Reading Side-Chain Changes in an Antibody Against a Response Regulator Receiver

The target is a response regulator receiver from Bacteroidota, with this sequence: MRNLKNLLVDDDEISLMLSEMMFEKDSFFEEPKKFLDGTYALEYLKQDYSDDKTYAIILDINMPLMNGWEFLESIEPFVSAQNTYVFMLSSSSDQSDIEKSNTIDLVKGYFTKPLQTEHLNKIQELINK

The starting antibody Fv, numbered sequentially along each chain, is: VH: EVQLQQSGAELVRPGSSVKISCKGSGYSFSLAYINWVKQRPGQGLEWIGQIYPDVDLTNYNGKFKGKATLTADKSSSTAYMQLSSLTSEDSAVYFCASFMYLRSELKDFWGQGTSVTVSS VL: DIVLTQSPASLTVSLGQRATISCRASESLRLHRTNVVHWYQQKPGQPPKLLIYRASNLASGIPARFSGSGSRTDFTLTINPVEADDVATYYCQQDYQYPFTFGGGTKLEIK

All structures and shifts in binding described here are computed predictions, and none has been checked by experiment.

What does heavy-chain V55P/L57F with light-chain H32Y do to binding? Predicted binding becomes far weaker, so the starting design remains the baseline. There, heavy-chain V55 rests against target K33, F35 and Y44, heavy-chain L57 against target E43, Y44 and Q47, and light-chain H32 against target E70. The mutant cannot be placed reliably on the target. Proline may distort CDR-H2, or phenylalanine may crowd it, but the three changes cannot be judged separately.

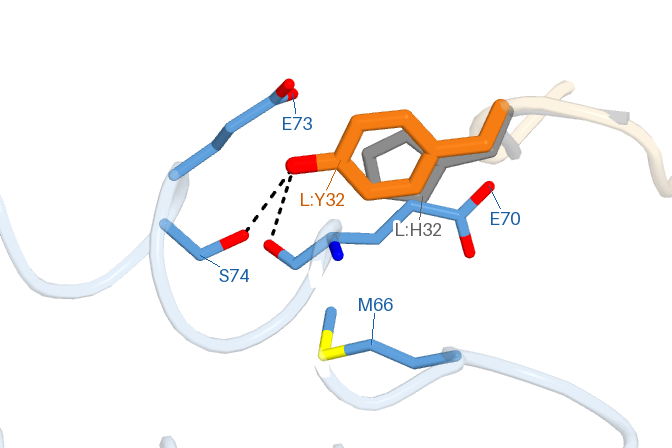
Light-chain H32Y is shown near target M66, E70, E73 and S74, with the old side chain gray, the new one orange and target residues blue. Dashes in these pictures mark polar contacts in a single prediction; only those that persist from model to model count as bonds in the text.

Is the light-chain R54Y mutant a stronger binder than the baseline? Yes, it is predicted to be far stronger, and it becomes the baseline. The arginine in CDR-L2 hydrogen-bonds to the backbone of target P64 and lies against L65. Tyrosine gives up the hydrogen bond but stays against the leucine. An uncharged ring may suit this nonpolar patch better than a charged side chain, although the contacts alone do not explain so large a gain.

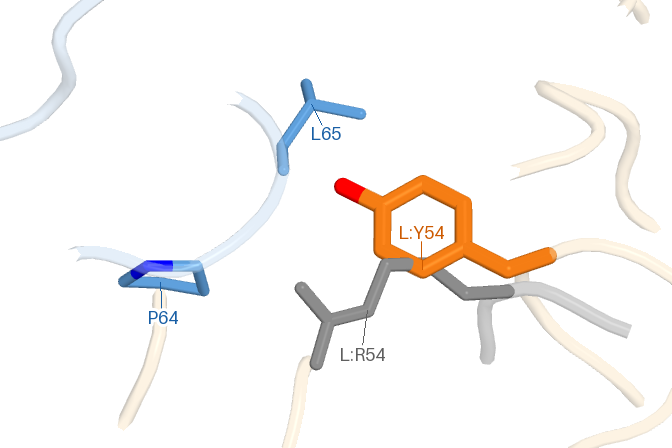
Light-chain R54Y is shown beside target P64 and L65.

If we introduce light-chain Y98G, should we expect the binder to improve? No, we should expect no meaningful difference, and the tyrosine stays. In CDR-L3 it leans on target E43, whereas glycine makes no lasting contact. Since a whole ring can go at no apparent cost, this contact probably contributes little.

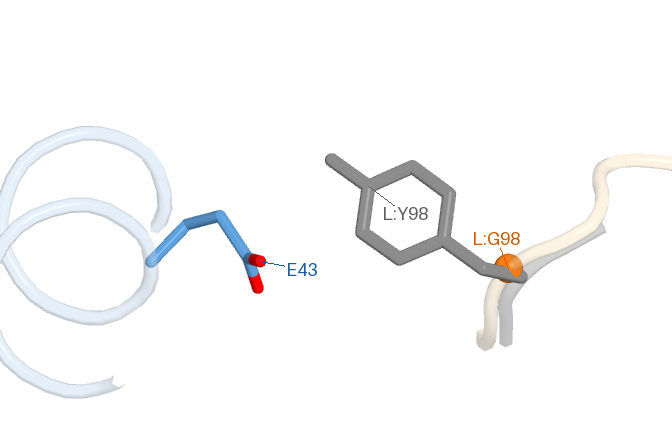
Light-chain Y98G is shown beside target E43.

What consequence does heavy-chain F99H have for binding? Essentially none is predicted, and the baseline stands. This CDR-H3 residue only grazes target Y40, whether it is phenylalanine or histidine. With so little of either ring involved, the target plausibly has little preference between the nonpolar one and the polar one.

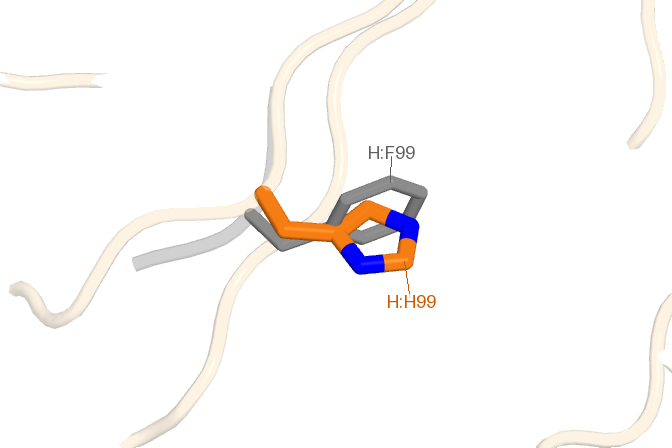
Heavy-chain F99H is shown with no target residue near enough to draw.

Does heavy-chain I34M/K107Y with light-chain Y54R make a stronger binder than the baseline? No, modelled binding is far weaker, and the mutant is dropped. Neither heavy-chain position holds a contact with the target before or after. The restored light-chain R54 still lies against target L65, but light-chain T34 loses its contact with that leucine. The reversal is the natural suspect given the earlier gain from tyrosine, though indirect effects of the heavy-chain changes remain possible.

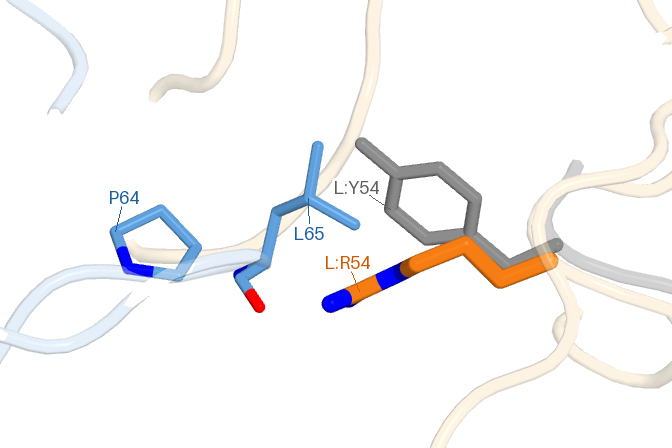
Light-chain Y54R is shown with target P64 and L65.

Should we expect an improvement from heavy-chain Y52D with light-chain H32S/R33V? No, expect a steep decline, which leaves the baseline in place. Heavy-chain Y52 hydrogen-bonds to the backbone of target K34 and nestles against F35 and Y40. Light-chain H32 touches target E70, and light-chain R33 forms a salt bridge with it. No dependable bound arrangement emerges for the mutant. Aspartate is a poor substitute for a ring among aromatic neighbours, and valine cannot pair with glutamate, so damage on both chains is plausible.

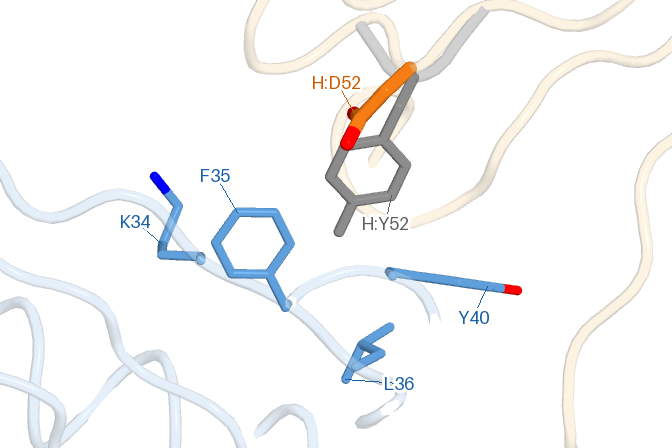
Heavy-chain Y52D, laid onto the earlier design's pose, is shown with target K34, F35, L36 and Y40.

How does heavy-chain S104G with light-chain H32Y/D95E affect binding? Predicted binding becomes stronger, and all three changes enter the baseline. Light-chain Y32 keeps the contact that histidine makes with target E70 and adds a hydrogen bond to target S74, which fits the longer reach of tyrosine. The other two positions have no stable target contact in either form. The new bond is the visible difference, but the gain belongs to the group. It also shows that light-chain H32Y, part of the first mutant, can be tolerated.

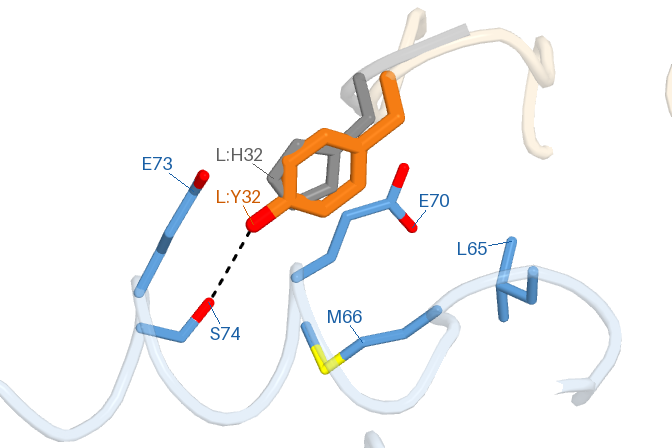
Light-chain H32Y is shown among target L65, M66, E70, E73 and S74.

Is a mutant carrying only light-chain Y54R stronger than this baseline? No, it is computed to be far weaker, so tyrosine is retained. Arginine trades the contact with target L65 for a hydrogen bond to the backbone of target P64. Light-chain R33 gains a bond to that backbone too, while light-chain T34 again parts from target L65. The reversal is therefore costly on its own, and the added hydrogen bonds evidently do not make up for what tyrosine provides.

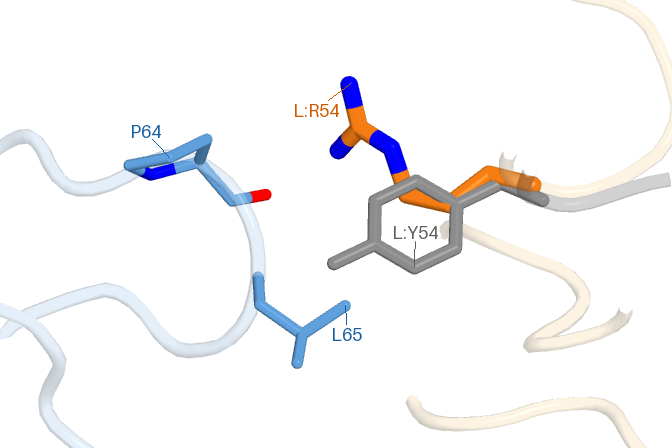
Light-chain Y54R is shown next to target P64 and L65.

If we make heavy-chain L31Y/D54Q/Y101A, should binding improve? No, a large decline is expected, and the changes are discarded. Heavy-chain Y31 meets target E13, K34 and L36, just as leucine does. Heavy-chain Q54 lies along target K33 and K34 and bonds to the backbone of P32, but lacks the aspartate's salt bridge and backbone hydrogen bond to K34. Heavy-chain A101 gives up target P64 and only brushes D11 and L36.

The losses spread through CDR-H2, as heavy-chain Y52, V55 and T58 lose contacts with target Y40, F35 and Q47, respectively. Removing the charge pair may loosen the loop, though none of these changes is tested alone.

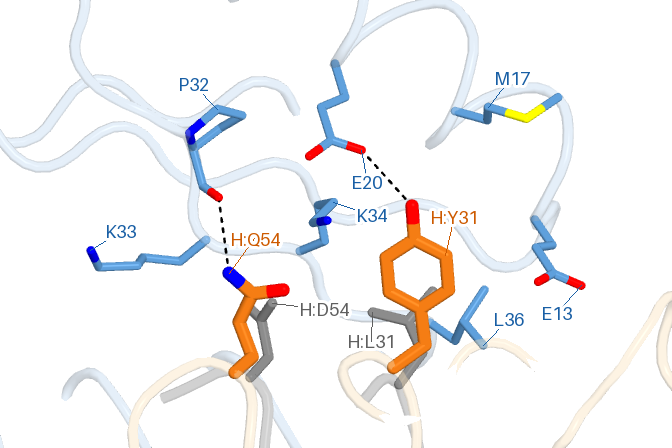
Heavy-chain L31Y/D54Q is shown with target residues including E13, P32, K33, K34 and L36.

What does heavy-chain L102N do to binding? Predicted binding is about the same, so the change is not adopted here. The leucine in CDR-H3 has no persistent target contact, while asparagine hydrogen-bonds to the backbone of target E13. Heavy-chain R103 also gains a bond between its backbone and that of target D11, and touches D12. Meanwhile heavy-chain Y101 leaves target P64, so gains and losses may simply cancel.

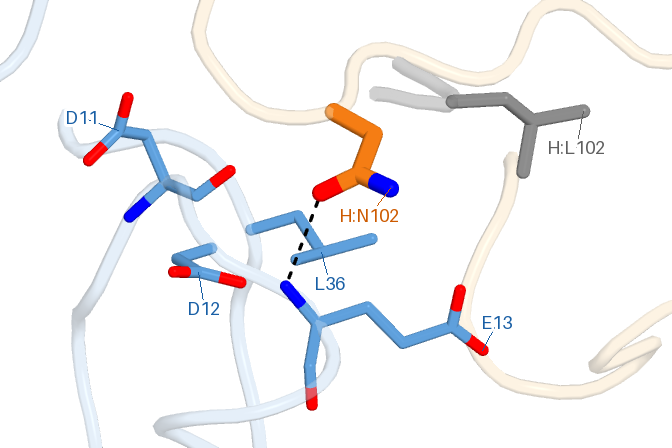
Heavy-chain L102N is shown near target D11, D12, E13 and L36, with the old binder laid onto the new pose.

Is heavy-chain Y33S with light-chain L31D/Y32V a stronger binder than the baseline? No, it is predicted to be much weaker and is set aside. In the baseline, heavy-chain Y33 meets target Y40, light-chain L31 meets target L65, and light-chain Y32 engages target E70 and S74. The mutant's position on the target is too uncertain for its contacts to be read. It removes two rings and puts a charge where leucine meets leucine, any of which could be harmful.

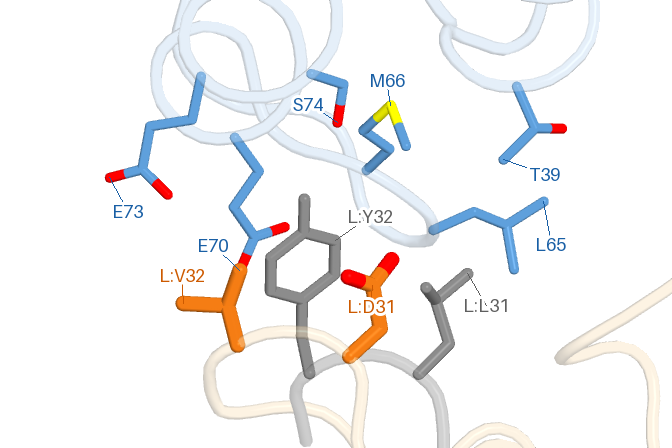
Light-chain L31D/Y32V is shown with target T39, L65, M66, E70, E73 and S74.

Would we expect heavy-chain V55P/F99W with light-chain Y32G to improve the binder? No, we expect a sharp decline and keep the baseline. No trustworthy complex is found, leaving only the old contacts to reason from. Glycine has no side chain to reach target E70 or S74, proline may upset the fit against target K33, F35 and Y44, and tryptophan adds bulk near target Y40. Both mutants containing heavy-chain V55P fare badly, but each carries other changes.

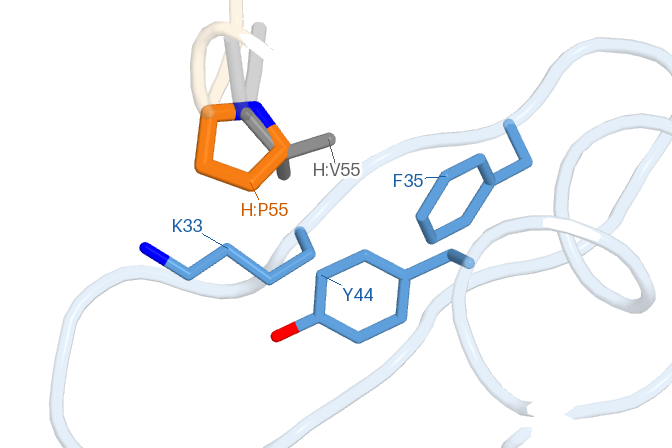
Heavy-chain V55P, laid onto the earlier design's pose, is shown with target K33, F35 and Y44.

What consequence does heavy-chain S28N/D54R/Y101F have? Computed binding becomes far weaker, and the baseline holds. Beforehand, heavy-chain S28 hydrogen-bonds to target E13, heavy-chain D54 pairs with target K34, and heavy-chain Y101 rests on target P64. The mutant has no well-defined placement. Arginine would put a positive charge beside the target lysine, so repulsion is a reasonable inference, though the other changes may share the blame.

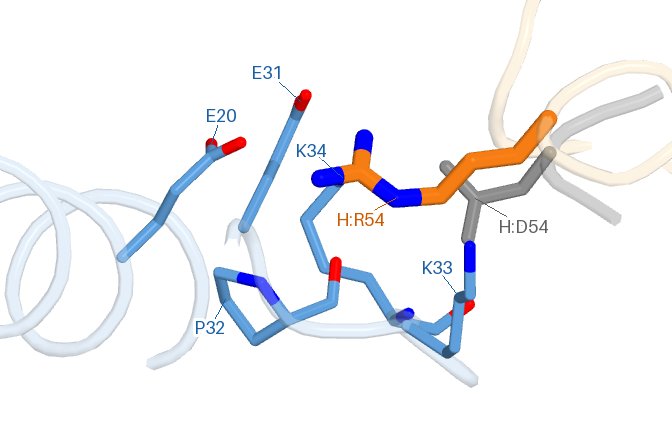
Heavy-chain D54R, laid onto the earlier design's pose, is shown with target E20, E31, P32, K33 and K34.

Does heavy-chain M100I/L102N with light-chain Y32F bind more strongly than the baseline? Yes, it is predicted to, and it becomes the new baseline. Light-chain F32 loses the hydrogen bond to target S74 but keeps E70 and gains M66, whose nonpolar side chain is a natural partner for a phenyl ring. Neither changed heavy-chain position has a lasting target contact before or after, and heavy-chain Y101 comes away from target P64. The bond to target S74 thus appears dispensable. The methionine contact may help, but so may a reshaped CDR-H3.

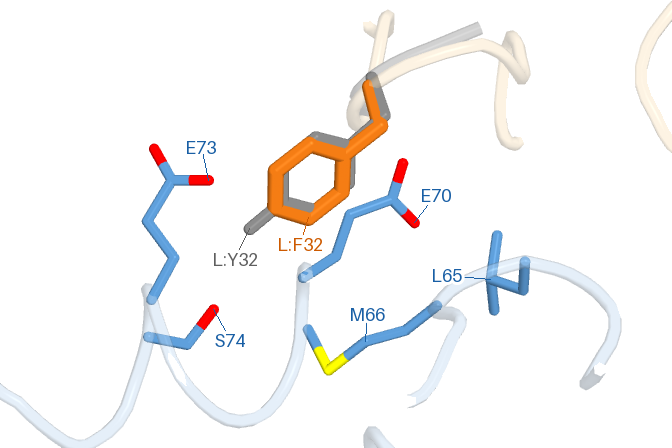
Light-chain Y32F is shown among target L65, M66, E70, E73 and S74.

If we introduce light-chain Y54F, should we expect an improvement? No, expect a large decline, so tyrosine stays. In this baseline the tyrosine only skims target L65, and phenylalanine actually sits more fully against it. The contacts do not explain the result. Because the two residues differ only by a hydroxyl, that group seems to matter, perhaps by positioning nearby loops, even though no hydrogen bond from it to the target is seen.

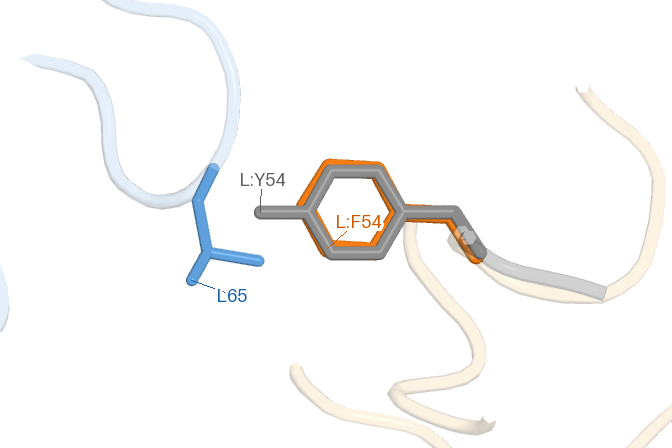
Light-chain Y54F is shown beside target L65.

What happens to binding with heavy-chain L31W and light-chain F32N/R33V? It is predicted to become far weaker, and the baseline is unchanged. Heavy-chain L31 fits against target E13, K34 and L36, light-chain F32 covers target M66 and E70, and light-chain R33 pairs with that glutamate. The mutant cannot be positioned with any certainty. Tryptophan may be too bulky, while the light-chain changes remove both a ring and a salt bridge, and their shares of the loss cannot be separated.

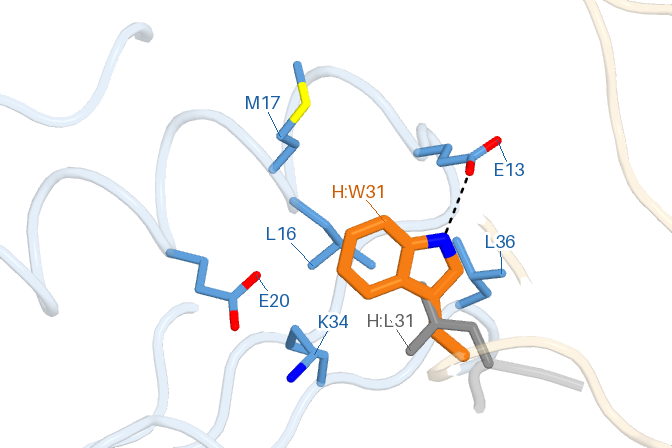
Heavy-chain L31W is shown with target E13, L16, M17, E20, K34 and L36.

The best design overall carries heavy-chain M100I/L102N/S104G and light-chain H32F/R54Y/D95E. It is predicted to bind far better than the starting antibody, and its interface is modelled with confidence.

Its sequence is: VH: EVQLQQSGAELVRPGSSVKISCKGSGYSFSLAYINWVKQRPGQGLEWIGQIYPDVDLTNYNGKFKGKATLTADKSSSTAYMQLSSLTSEDSAVYFCASFIYNRGELKDFWGQGTSVTVSS VL: DIVLTQSPASLTVSLGQRATISCRASESLRLFRTNVVHWYQQKPGQPPKLLIYYASNLASGIPARFSGSGSRTDFTLTINPVEADDVATYYCQQEYQYPFTFGGGTKLEIK

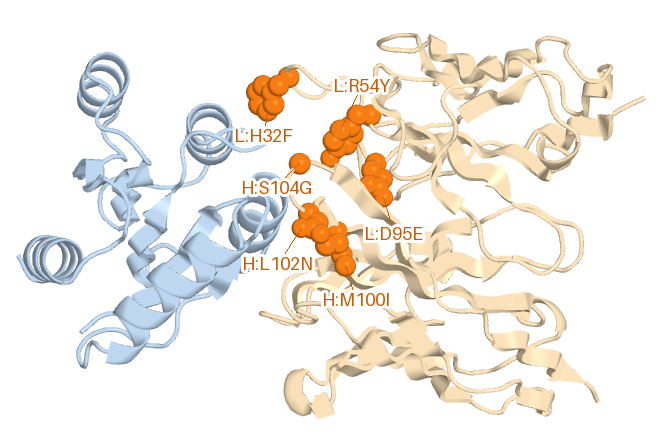
The whole final complex is shown with the target pale blue, the binder pale orange and the side chains that differ from the start as orange spheres.

On the light chain, the predictions most clearly favor tyrosine at position 54, near target L65, where both arginine and phenylalanine do far worse. Light-chain L31 and T34 also lie against that leucine. With less certainty, since the evidence comes from combined changes, they favor an aromatic ring at light-chain 32, with phenylalanine against target M66 and E70 in the best design, and a positive light-chain R33 to pair with target E70.

On the heavy chain, they favor keeping the original contacts: aromatic Y33 and Y52 at target Y40, acidic D54 at target K34, and moderately sized nonpolar side chains at heavy-chain 31, 55 and 57. Light-chain 98 and heavy-chain 99 and 102 tolerate the single changes tried. Combinations that put proline into CDR-H2, remove either salt bridge or strip the ring from light-chain 32 are best avoided, and an added hydrogen bond is not by itself a sign of stronger predicted binding.